Mutating a helical minibinder against a Providencia E3 ligase

A tyrosine on a loop of the target, surrounded by side chains from the binder's first helix, is the landmark of this site. The target is an E3 ubiquitin-protein ligase from Providencia, possibly just one domain of it, and the binder is a helical miniprotein of 64 residues. Every structure and outcome here is a prediction, and none rests on a binding measurement.

Target sequence: MNNFSIGHNSNQINSINNHIGTFQLNTLWQAIEECFPPETHERANEHFNNLFSNARLQPNEQLAIFLTLQSLASPSTQSNFRTGYYSGTNTVTCTIDTFRQNGSMCMDIPLIERDYHAEHLNFALNSWVNNAPIGENRNEAADIIQRCFAQNSDNIDLSNQNISSLPTFLPPNLRSLNVANNQLTSLPIFSDSLITLNLSHNQLTSLSSLPEDLERLNIANNQLTNLPRLPLYMVSLQANNNQLTNMPMLPYALSDLNVSNNQLTYLQTSQTPLITLDISHNQFTQLPYLPPTLRELYASHNPLVNSPIIPAGLDSDL

Starting binder: MRERFREHLDEFAEIHEEDEDLPQEYRDEFNEFVFLMHQNPDDDEELEEVLEDMDEFFEELRNR

Computed backbone of the complex, before any changes:
């Protein structure tokens, strides 16, 4: 069932039949040809023609060919290729943004949600394993991810896998992800379902946005110089052993904060119910405000200019 | 109760963003409620009492 439509800043365009004449197909190809590096044009054109003119393709084959087209695009234009699942119709909509007047091409593939996720994950894992740098074996990590999906688990432990990146697609609805002790320098976009995320002991130099519902984040032992806005519901942050010179606004629910072994001179704490605060091995010349909720303070190895006054009952290393 | 607590977090963040003159004692009081919510997470009766006190706190704050 090869249905597709072409949109251009306006109304939905419905497919009229399952095959297109060579002239129309060439016109559509020319609208997206610049998405692809010149060395991939012939292969991308073959996949494009197969996808849009082969009425014998099964739905999973249509999705696989679309994902192949996306993978052949230049890194800067891969975001022009998108998939979205619509539960009301049990369809996957594949969309390609064109370079002409903000138009787009759309194709609807009849797949139930689990088949969409299974095919997308299988493609992402195969591509990820096949693109591994020399000497990096991703097969065990891929098996772990595949088993998580097969078992409908919401927890993945990929710690100590000696991997340099993650696949572009992970099982949906993950609540917990551990990728500690790897060689990660970049991250995919994570699902907003994540509650616990461990990125510690990697080689990250920056973070983009974080999952909105995140409660526990461990980013210790990376090379971070700054952090993005922290999610409102965070309860625990381990950000020790980085190169931070500042912190974003601390979330109102934060109770455990470790920012030891950074380059901080200032920390605004008046808006947080901190229970445990570790600011040791930083550049503070004076202590931040100590909230009345605080029970443990680690502040040693800072150039404090005056003897700080520690409230009675506060356990401190000073 | 987790959803109701998150609603209070959302509301306080919005109020704090909009009122730069919010006195520190209101922030301290809110922080005490958050602290109490973390102390005994399995005691539903105690958590409900805290949530009721938070309702009263927000009523005072809105009428400010």
């Amino acid at each position: 069932m090869n249905n597709f439509s072409i949109g251009h800043n306006s109304n939905q365009i419905n497919s009229i039949n399952n095959h297109i004449g060579t002239f129309q197909l060439n016109t559509l190809w020319q609208a997206i040809e610049e998405c692809f590096p010149p060395e991939t044009h012939e292969r991308a054109n073959e996949h494009f023609n197969n996808l849009f003119s082969n009425a014998r393709l099964q739905p999973n084959e249509q999705l696989a060919i679309f994902l192949t087209l996306q993978s052949l695009a230049s890194p800067s234009t891969q975001s022009n290729f998108r998939t979205g699942y619509y539960s009301g119709t049990n369809t996957v909509t594949c969309t390609i943004d064109t370079f002409r007047q903000n138009g787009s091409m759309c194709m609807d593939i009849p797949l139930i949600e689990r088949d969409y996720h299974a095919e997308h994950l299988n493609f992402a894992l195969n591509s990820w394993v096949n693109n591994a740098p020399i000497g990096e074996n991703r097969n065990e990590a891929a098996d772990i991810i595949q088993r998580c999906f097969a078992q409908n688990s919401d927890n993945i432990d990929l710690s100590n896998q000696n991997i340099s990146s993650l696949p572009t697609f992970l099982p949906p609805n993950l609540r917990s992800l551990n990728v500690a002790n790897n060689q990660l320098t970049s991250l995919p976009i994570f699902s907003d379902s994540l509650i616990t995320l461990n990125l510690s002991h990697n080689q990250l130099t920056s973070l983009s946005s974080l999952p909105e519902d995140l409660e526990r984040l461990n980013i210790a032992n990376n090379q971070l110089t700054n952090l993005p806005r922290l999610p409102l519901y965070m309860v625990s942050l381990q950000a020790n052993n980085n190169q931070l010179t500042n912190m974003p606004m601390l979330p109102y629910a934060l109770s455990d904060l470790n920012v030891s072994n950074n380059q901080l001179t200032y920390l605004q704490t008046s808006q947080t119910p901190l229970i445990t605060l570790d600011i040791s091995h930083n550049q503070f010349t004076q202590l931040p405000y100590l909230p009345p909720t605080l029970r443990e303070l680690y502040a040693s190895h800072n150039p404090l200019v005056n003897s700080p006054i520690i409230p009675a009952g506060l356990d401190s290393d000073l | 109760m987790r959803e109701r607590f998150r609603e209070h977090l959302d509301e306080f963040a919005e109020i704090h963003e909009e009122d730069e003159d919010l006195p520190q004692e209101y922030r301290d009081e809110f922080n005490e409620f958050v602290f109490l919510m973390h102390q005994n997470p399995d005691d539903d009766e105690e958590l409900e009492e805290v949530l009721e006190d938070m309702d009263e706190f927000f009523e005072e704050l809105r009428n400010r």

That tyrosine is the target's Tyr252, and in the starting model the binder's Leu9, Phe12, Ala13 and His16 all lie against it. Helix 1 also covers the target's Leu232 and Tyr233, while the binder's Arg2 and Arg6 reach an acidic patch formed by Asp213 and Glu215. Helix 2 runs along the target's loop from Ser270 to Pro273 and continues toward Ile275, Thr293 and Val235. Binder residues are numbered up to 64, and all the target residues discussed are above 200. Each trial is made on, and compared with, the best design so far, called the parent.

1. Arg27Leu makes predicted affinity much higher. The arginine in helix 2 lay against the target's Gln271 without forming a salt bridge, and the leucine rests on Ser270 instead. The binder's Gln24 now packs on Ser270 too, while His38 trades its hydrogen bond to the Ala253 backbone for one to Ser255, and Val34 leaves Ala253. A compact nonpolar side chain probably suits this uncharged stretch better than a long, charged one that is costly to take out of water. Leu27 is carried forward.

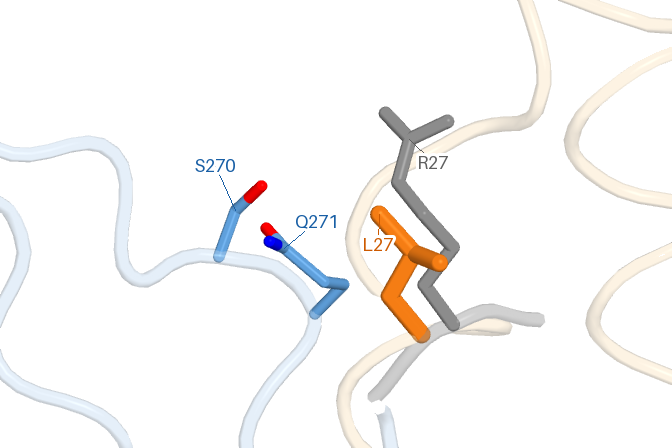
Arg27Leu beside the target's Ser270 and Gln271, with the old side chain in gray, the new one in orange and target residues in blue. These views use one predicted model apiece and draw its polar contacts as dashes; the description keeps to bonds found in a majority of the models.

2. Gln39Glu leaves predicted affinity about where it was. Neither side chain has a lasting contact with the target from this spot on helix 2, so the added charge presumably stays in solvent. Val34 returns to Ala253 and His38 loses its bond to Ser255, with no evident net effect. The parent stands.

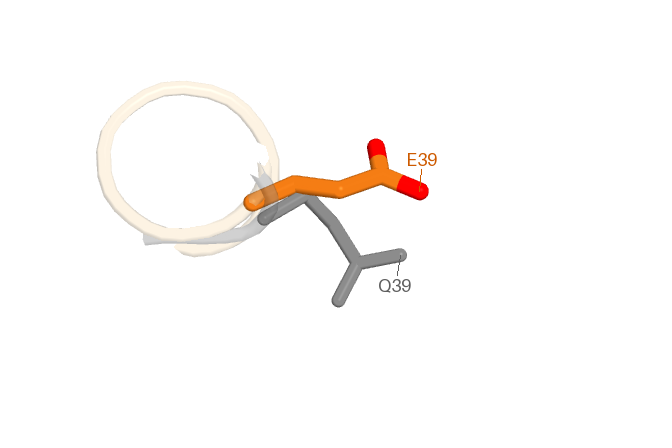
Gln39Glu, with no target residue near enough to be drawn.

3. With Leu9Met, the modelled interface deteriorates. Leu9 sits in helix 1 against the target's Tyr233, Tyr252 and Ala253, and methionine keeps those neighbours while also reaching Leu232. The His38 bond to Ser255 disappears, but that happened without penalty in trial 2, so the contacts do not really explain the result. Perhaps branched leucine fits between the tyrosines better than a more flexible chain does. Leucine stays.

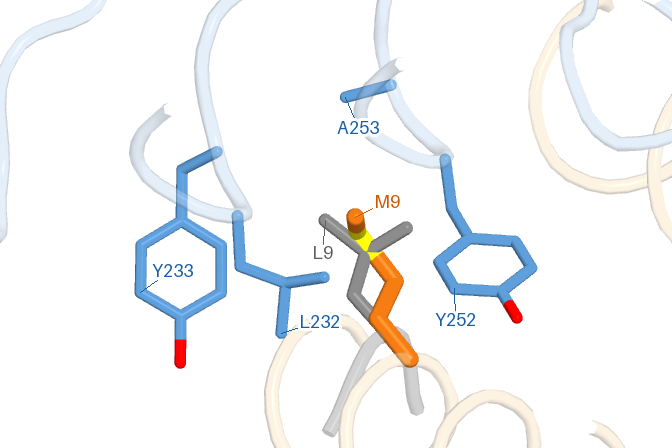
Leu9Met among the target's Leu232, Tyr233, Tyr252 and Ala253.

4. Leu9Glu is predicted to bind far worse. The binder can no longer be placed reliably on the target, so there are no new contacts to interpret. The likely trouble is that a carboxylate would have to shed its water to occupy leucine's largely nonpolar niche, with no positive partner in return. The mutation is discarded.

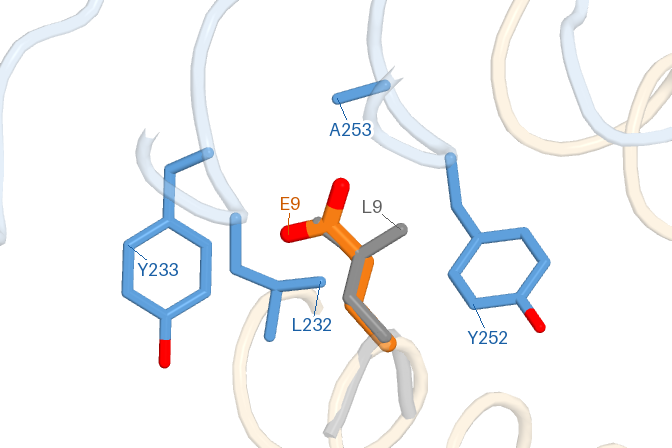
Leu9Glu, shown with Leu232, Tyr233, Tyr252 and Ala253 of the target.

5. Glu17Asp scores level with the parent. Glu17, in helix 1, only grazes the target's Arg229, and the shorter aspartate has no persistent partner. Opposite charges in the same neighbourhood need not make a useful salt bridge, and this pair seems to contribute little. The His38 bond to Ser255 again goes without consequence, and the parent is unchanged.

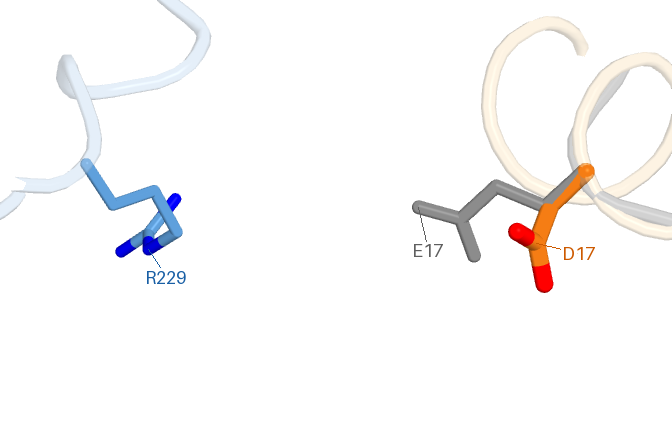
Glu17Asp near the target's Arg229.

6. For His16Gln+Leu27Phe, predicted affinity is much lower. In the parent, His16 both packs on Tyr252 and hydrogen-bonds to it, and Leu27 lies on Ser270; the double mutant yields no trustworthy binding mode. Glutamine can hydrogen-bond but lacks histidine's ring, and phenylalanine may be too bulky beside the loop. Either could be responsible, and neither is kept.

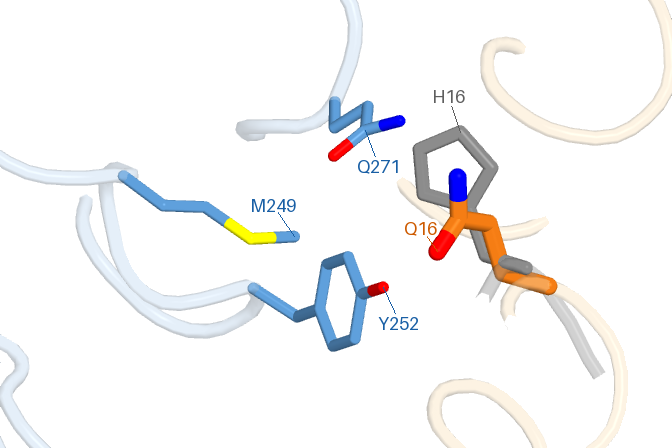
His16Gln with the target's Met249, Tyr252 and Gln271.

7. Asn31Ser improves the modelled interface. Asparagine, in the middle of helix 2, hydrogen-bonded to the backbone of the target's Ser270 and Thr272 and packed on Thr272 and Pro273. Serine retains only the contact with Pro273, so the gain cannot be read from the contacts alone. A smaller residue may let the helix settle more comfortably against the loop, and the asparagine's bonds may not have repaid the water they displaced. Ser31 joins Leu27 in the parent.

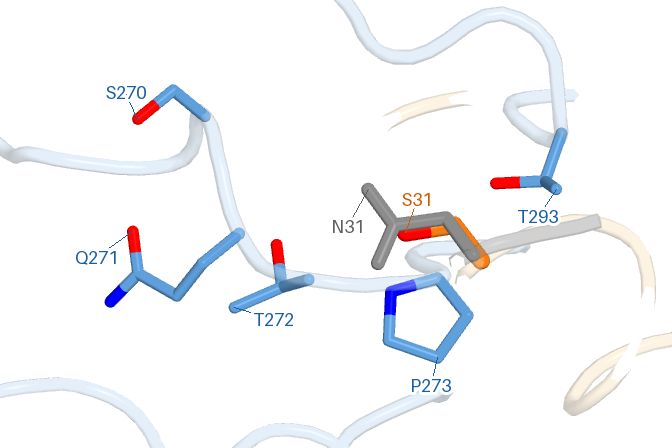
Asn31Ser facing the target's Ser270 to Pro273, with Thr293 also drawn.

8. Gln24Met+Asp28Lys scores far below the parent. These helix 2 positions share the target's Tyr289: Gln24 packs on it while bonding to the Ser270 backbone, and Asp28 hydrogen-bonds to it while lying against Pro292. Met24 merely touches Ser270 and Lys28 merely touches Tyr289, so both hydrogen bonds are gone. The binder also seems to shift, as Leu9 moves from Tyr252 and Ala253 toward Leu232 and Arg2 loses its salt bridge to Glu215. The polar pair may help hold the binder in register, though this trial cannot separate their roles. Both mutations are dropped.

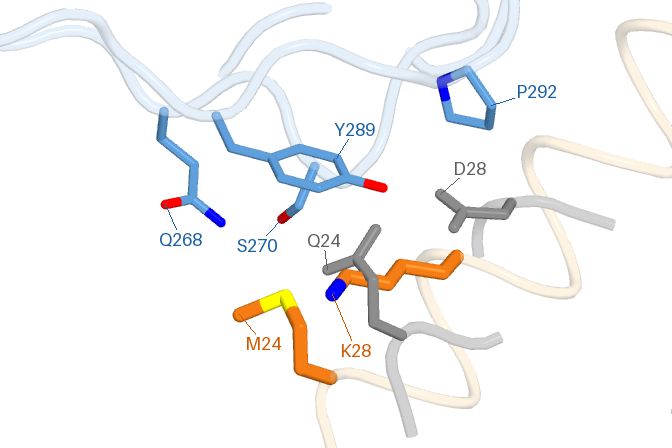
Gln24Met and Asp28Lys with the target's Gln268, Ser270, Tyr289 and Pro292.

9. Arg6Lys+Glu32Met is predicted to bind better. In helix 1, Lys6 keeps the arginine's packing on Tyr233 but gives up its salt bridges to Asp213 and Glu215. Arg2 loses Glu215 as well, while Met1 bonds to that residue through its backbone and leans on Tyr233. In helix 2, Glu32 scarcely reached Thr293, whereas methionine lies across both Pro292 and Thr293. That nonpolar contact is a plausible source of the gain, but neither mutation is tested alone. The salt bridges are at least dispensable in this combination, and both mutations are carried forward.

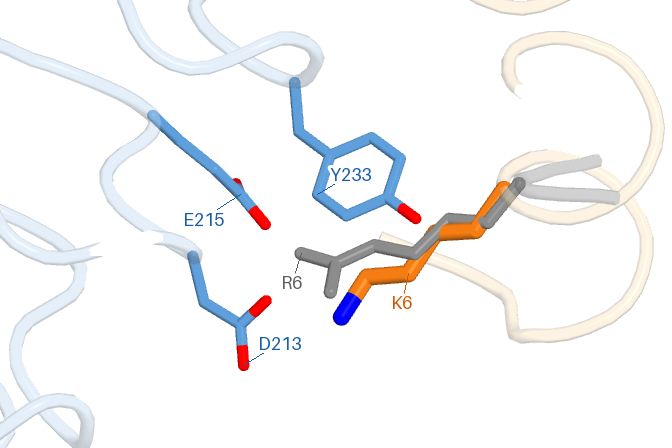
Arg6Lys beside the target's Asp213, Glu215 and Tyr233.

10. Asp28Gln gives much lower predicted affinity. The hydrogen bond to Tyr289 and the packing on Pro292 give way to a glancing contact with Tyr289. The binder's Gln24, although unchanged, also loses its hold on Ser270 and Tyr289. This single mutation suggests that the short carboxylate is well placed to accept a bond from the tyrosine hydroxyl, and that it steadies its neighbour in doing so. Asp28 remains.

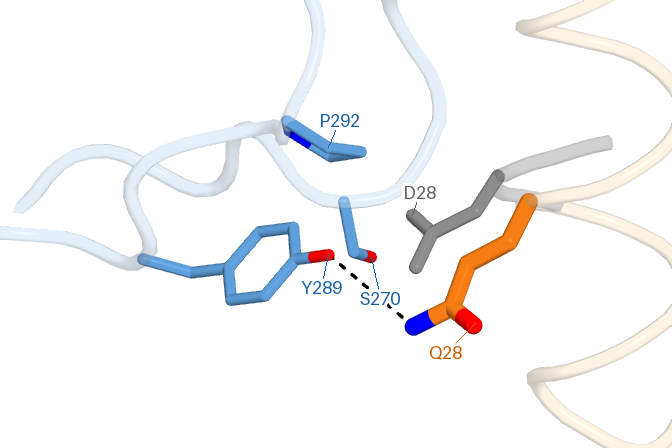
Asp28Gln with Ser270, Tyr289 and Pro292 of the target.

11. With Asp28Glu+Phe35Ile, the modelled interface deteriorates sharply. Glutamate preserves the charge but, like glutamine, hardly engages Tyr289. Gln24 again loses its packing on Ser270 and Tyr289, and Leu27 comes off Ser270. Farther along helix 2, Ile35 keeps the phenylalanine's contacts with Ile275 and Thr293 and adds Pro273. The resemblance to trial 10 points to side-chain length at position 28, although a cost from losing the aromatic ring cannot be excluded. The parent keeps both its residues.

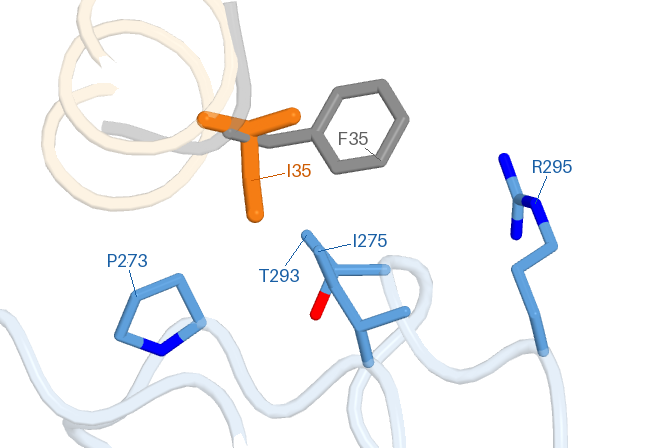
Phe35Ile against the target's Pro273, Ile275, Thr293 and Arg295.

12. Ser31Asn, a return to the starting residue, is predicted to bind worse. Asparagine recovers its bonds to the Ser270 and Thr272 backbone and its packing on Thr272, but the adjacent Met32 loses Pro292. This repeats the preference of trial 7 in a new background: extra hydrogen bonds need not help, possibly because the larger side chain disturbs how the helix sits. Serine is retained.

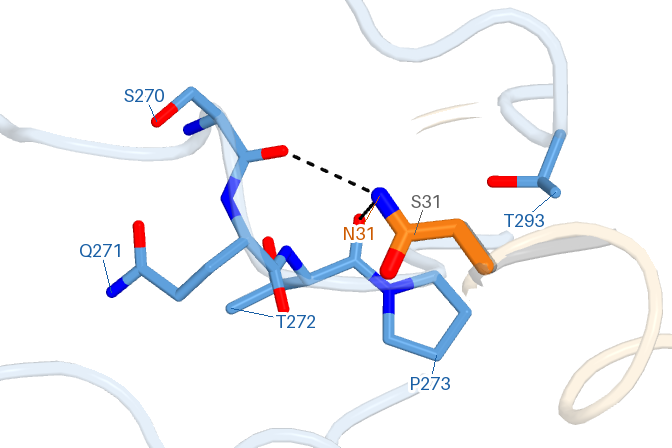
Ser31Asn alongside the target's Ser270 to Pro273 and Thr293.

13. Gln39Glu+Glu46Ala makes no appreciable difference to predicted affinity. Gln39 just brushes Ile275 in this parent, and glutamate loses even that. Position 46, in helix 3, has no sustained contact with the target as either residue. Both appear to lie outside the working interface, and neither mutation is adopted.

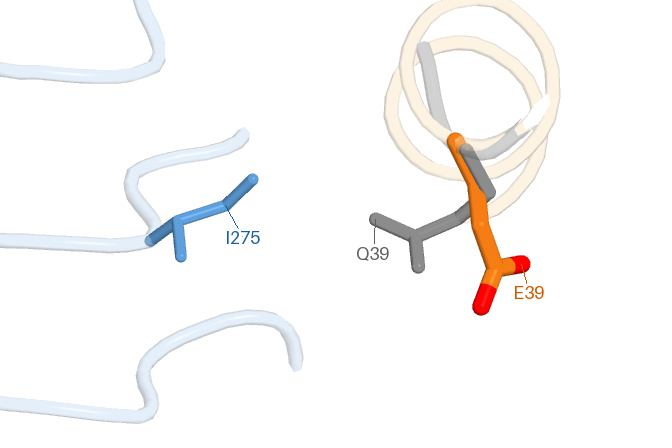
Gln39Glu near the target's Ile275.

14. After His16Ala, predicted affinity is far lower. Alanine still touches Tyr252 but cannot hydrogen-bond to it, and a methyl group offers much less surface than an imidazole ring. Elsewhere, Leu27 gains Gln271 and Met32 loses Pro292. The histidine probably matters for its bond, its ring or both, and its removal may also have contributed to the outcome of trial 6. His16 stays.

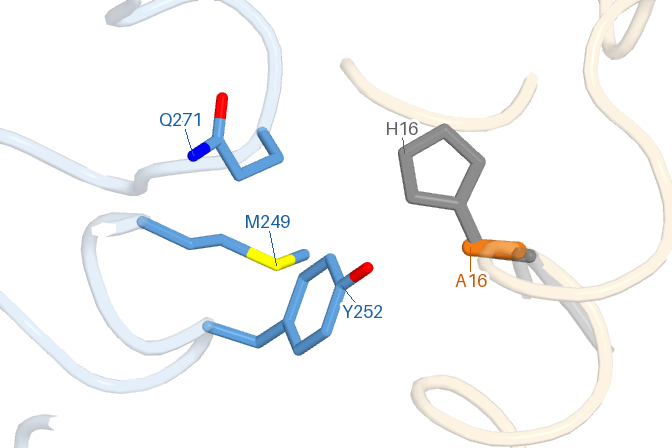
His16Ala, shown with Met249, Tyr252 and Gln271 of the target.

15. Asp10Glu scores about the same as the parent. From helix 1, both acids pack on Tyr233 and hydrogen-bond to it, and glutamate also reaches Leu232. Leu9 picks up Leu232 as Ala13 lets it go. Unlike position 28, this site seems to have room for an extra methylene without breaking the bond to its tyrosine. With nothing gained, Asp10 is kept.

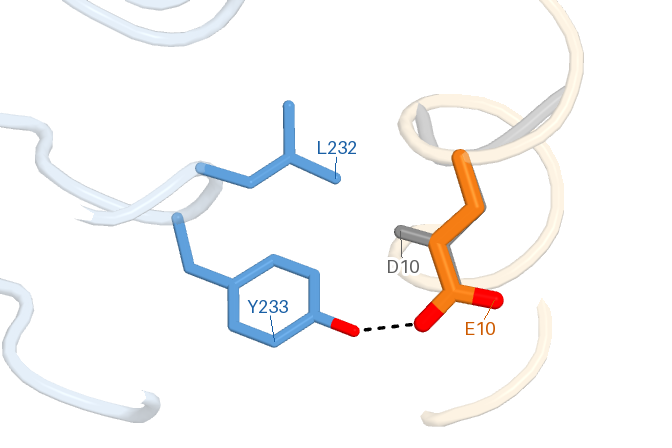
Asp10Glu beside the target's Leu232 and Tyr233.

16. Gln24Arg scores below the parent. Arginine gives up the glutamine's bond to the Ser270 backbone and hydrogen-bonds to Tyr289 instead, while Asp28 loses its own bond to that tyrosine. Leu27 leaves Ser270, and Leu9 slides from Tyr252 toward Leu232. The new bond thus appears to come at the expense of a better arrangement, and Gln24 remains.

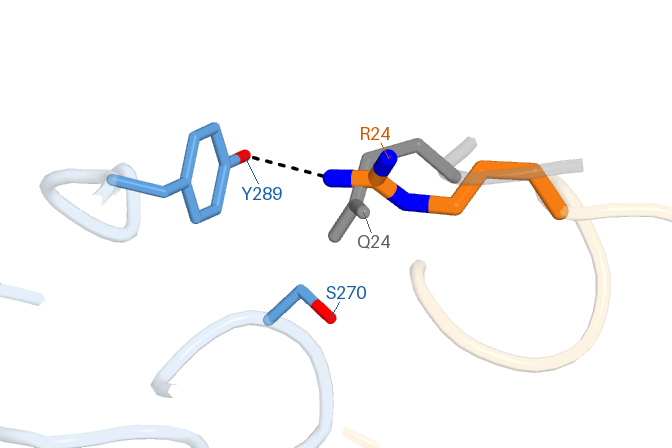
Gln24Arg with the target's Ser270 and Tyr289.

17. With Ser31Ala, the modelled interface is essentially unchanged. Alanine rests on Pro273 just as serine does, so the hydroxyl appears unnecessary. Taken with the two asparagine comparisons, this suggests that small size is what suits position 31. The parent keeps serine.

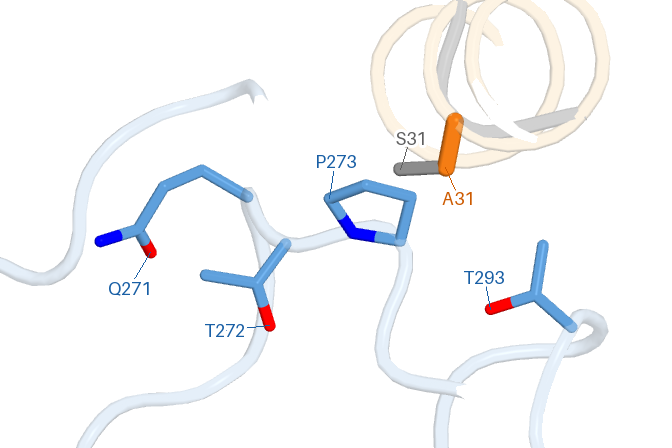
Ser31Ala with the target's Gln271, Thr272, Pro273 and Thr293.

The best design overall is the one from trial 9, Arg6Lys+Arg27Leu+Asn31Ser+Glu32Met relative to the start. It is predicted to bind far better than the starting binder, and its interface is modelled with confidence.

Final binder: MRERFKEHLDEFAEIHEEDEDLPQEYLDEFSMFVFLMHQNPDDDEELEEVLEDMDEFFEELRNR

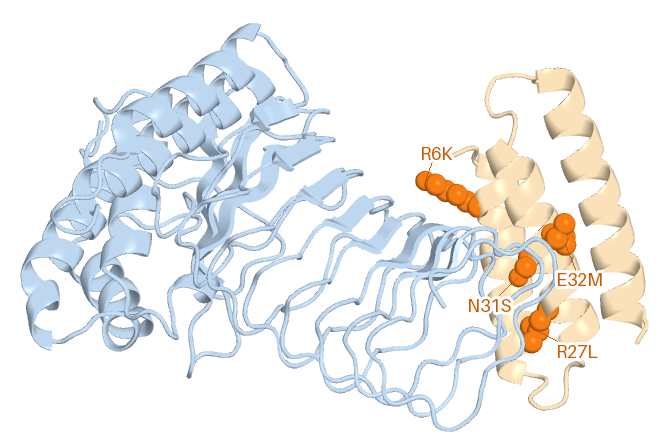
The final complex, with the target in pale blue, the binder in pale orange and side chains that differ from the start as orange spheres.

On helix 1, the predictions favor leucine at position 9, among the target's Tyr233, Tyr252 and Ala253, and histidine at 16, packed on and bonded to Tyr252. Either aspartate or glutamate serves at 10, opposite Tyr233. On helix 2, they favor Gln24 and the short Asp28 for hydrogen bonds to the Ser270 backbone and Tyr289, leucine at 27 against Ser270, and a small serine or alanine at 31 over Pro273. Met32 on Pro292 and Thr293 is favored together with Lys6, even at the cost of the salt bridges to the acidic patch. Phe12, Ala13, Val34, Phe35 and His38 complete the modelled interface but are not tested individually, while positions 17, 39 and 46 are indifferent to the mutations tried.

The predictions argue against glutamate or methionine at 9, alanine at 16, arginine at 24 or 27, a longer side chain at 28 and asparagine at 31. In these models, the target rewards closely fitting side chains and a few well-placed hydrogen bonds around its tyrosines and loops, and simply adding contacts is no assurance of a gain.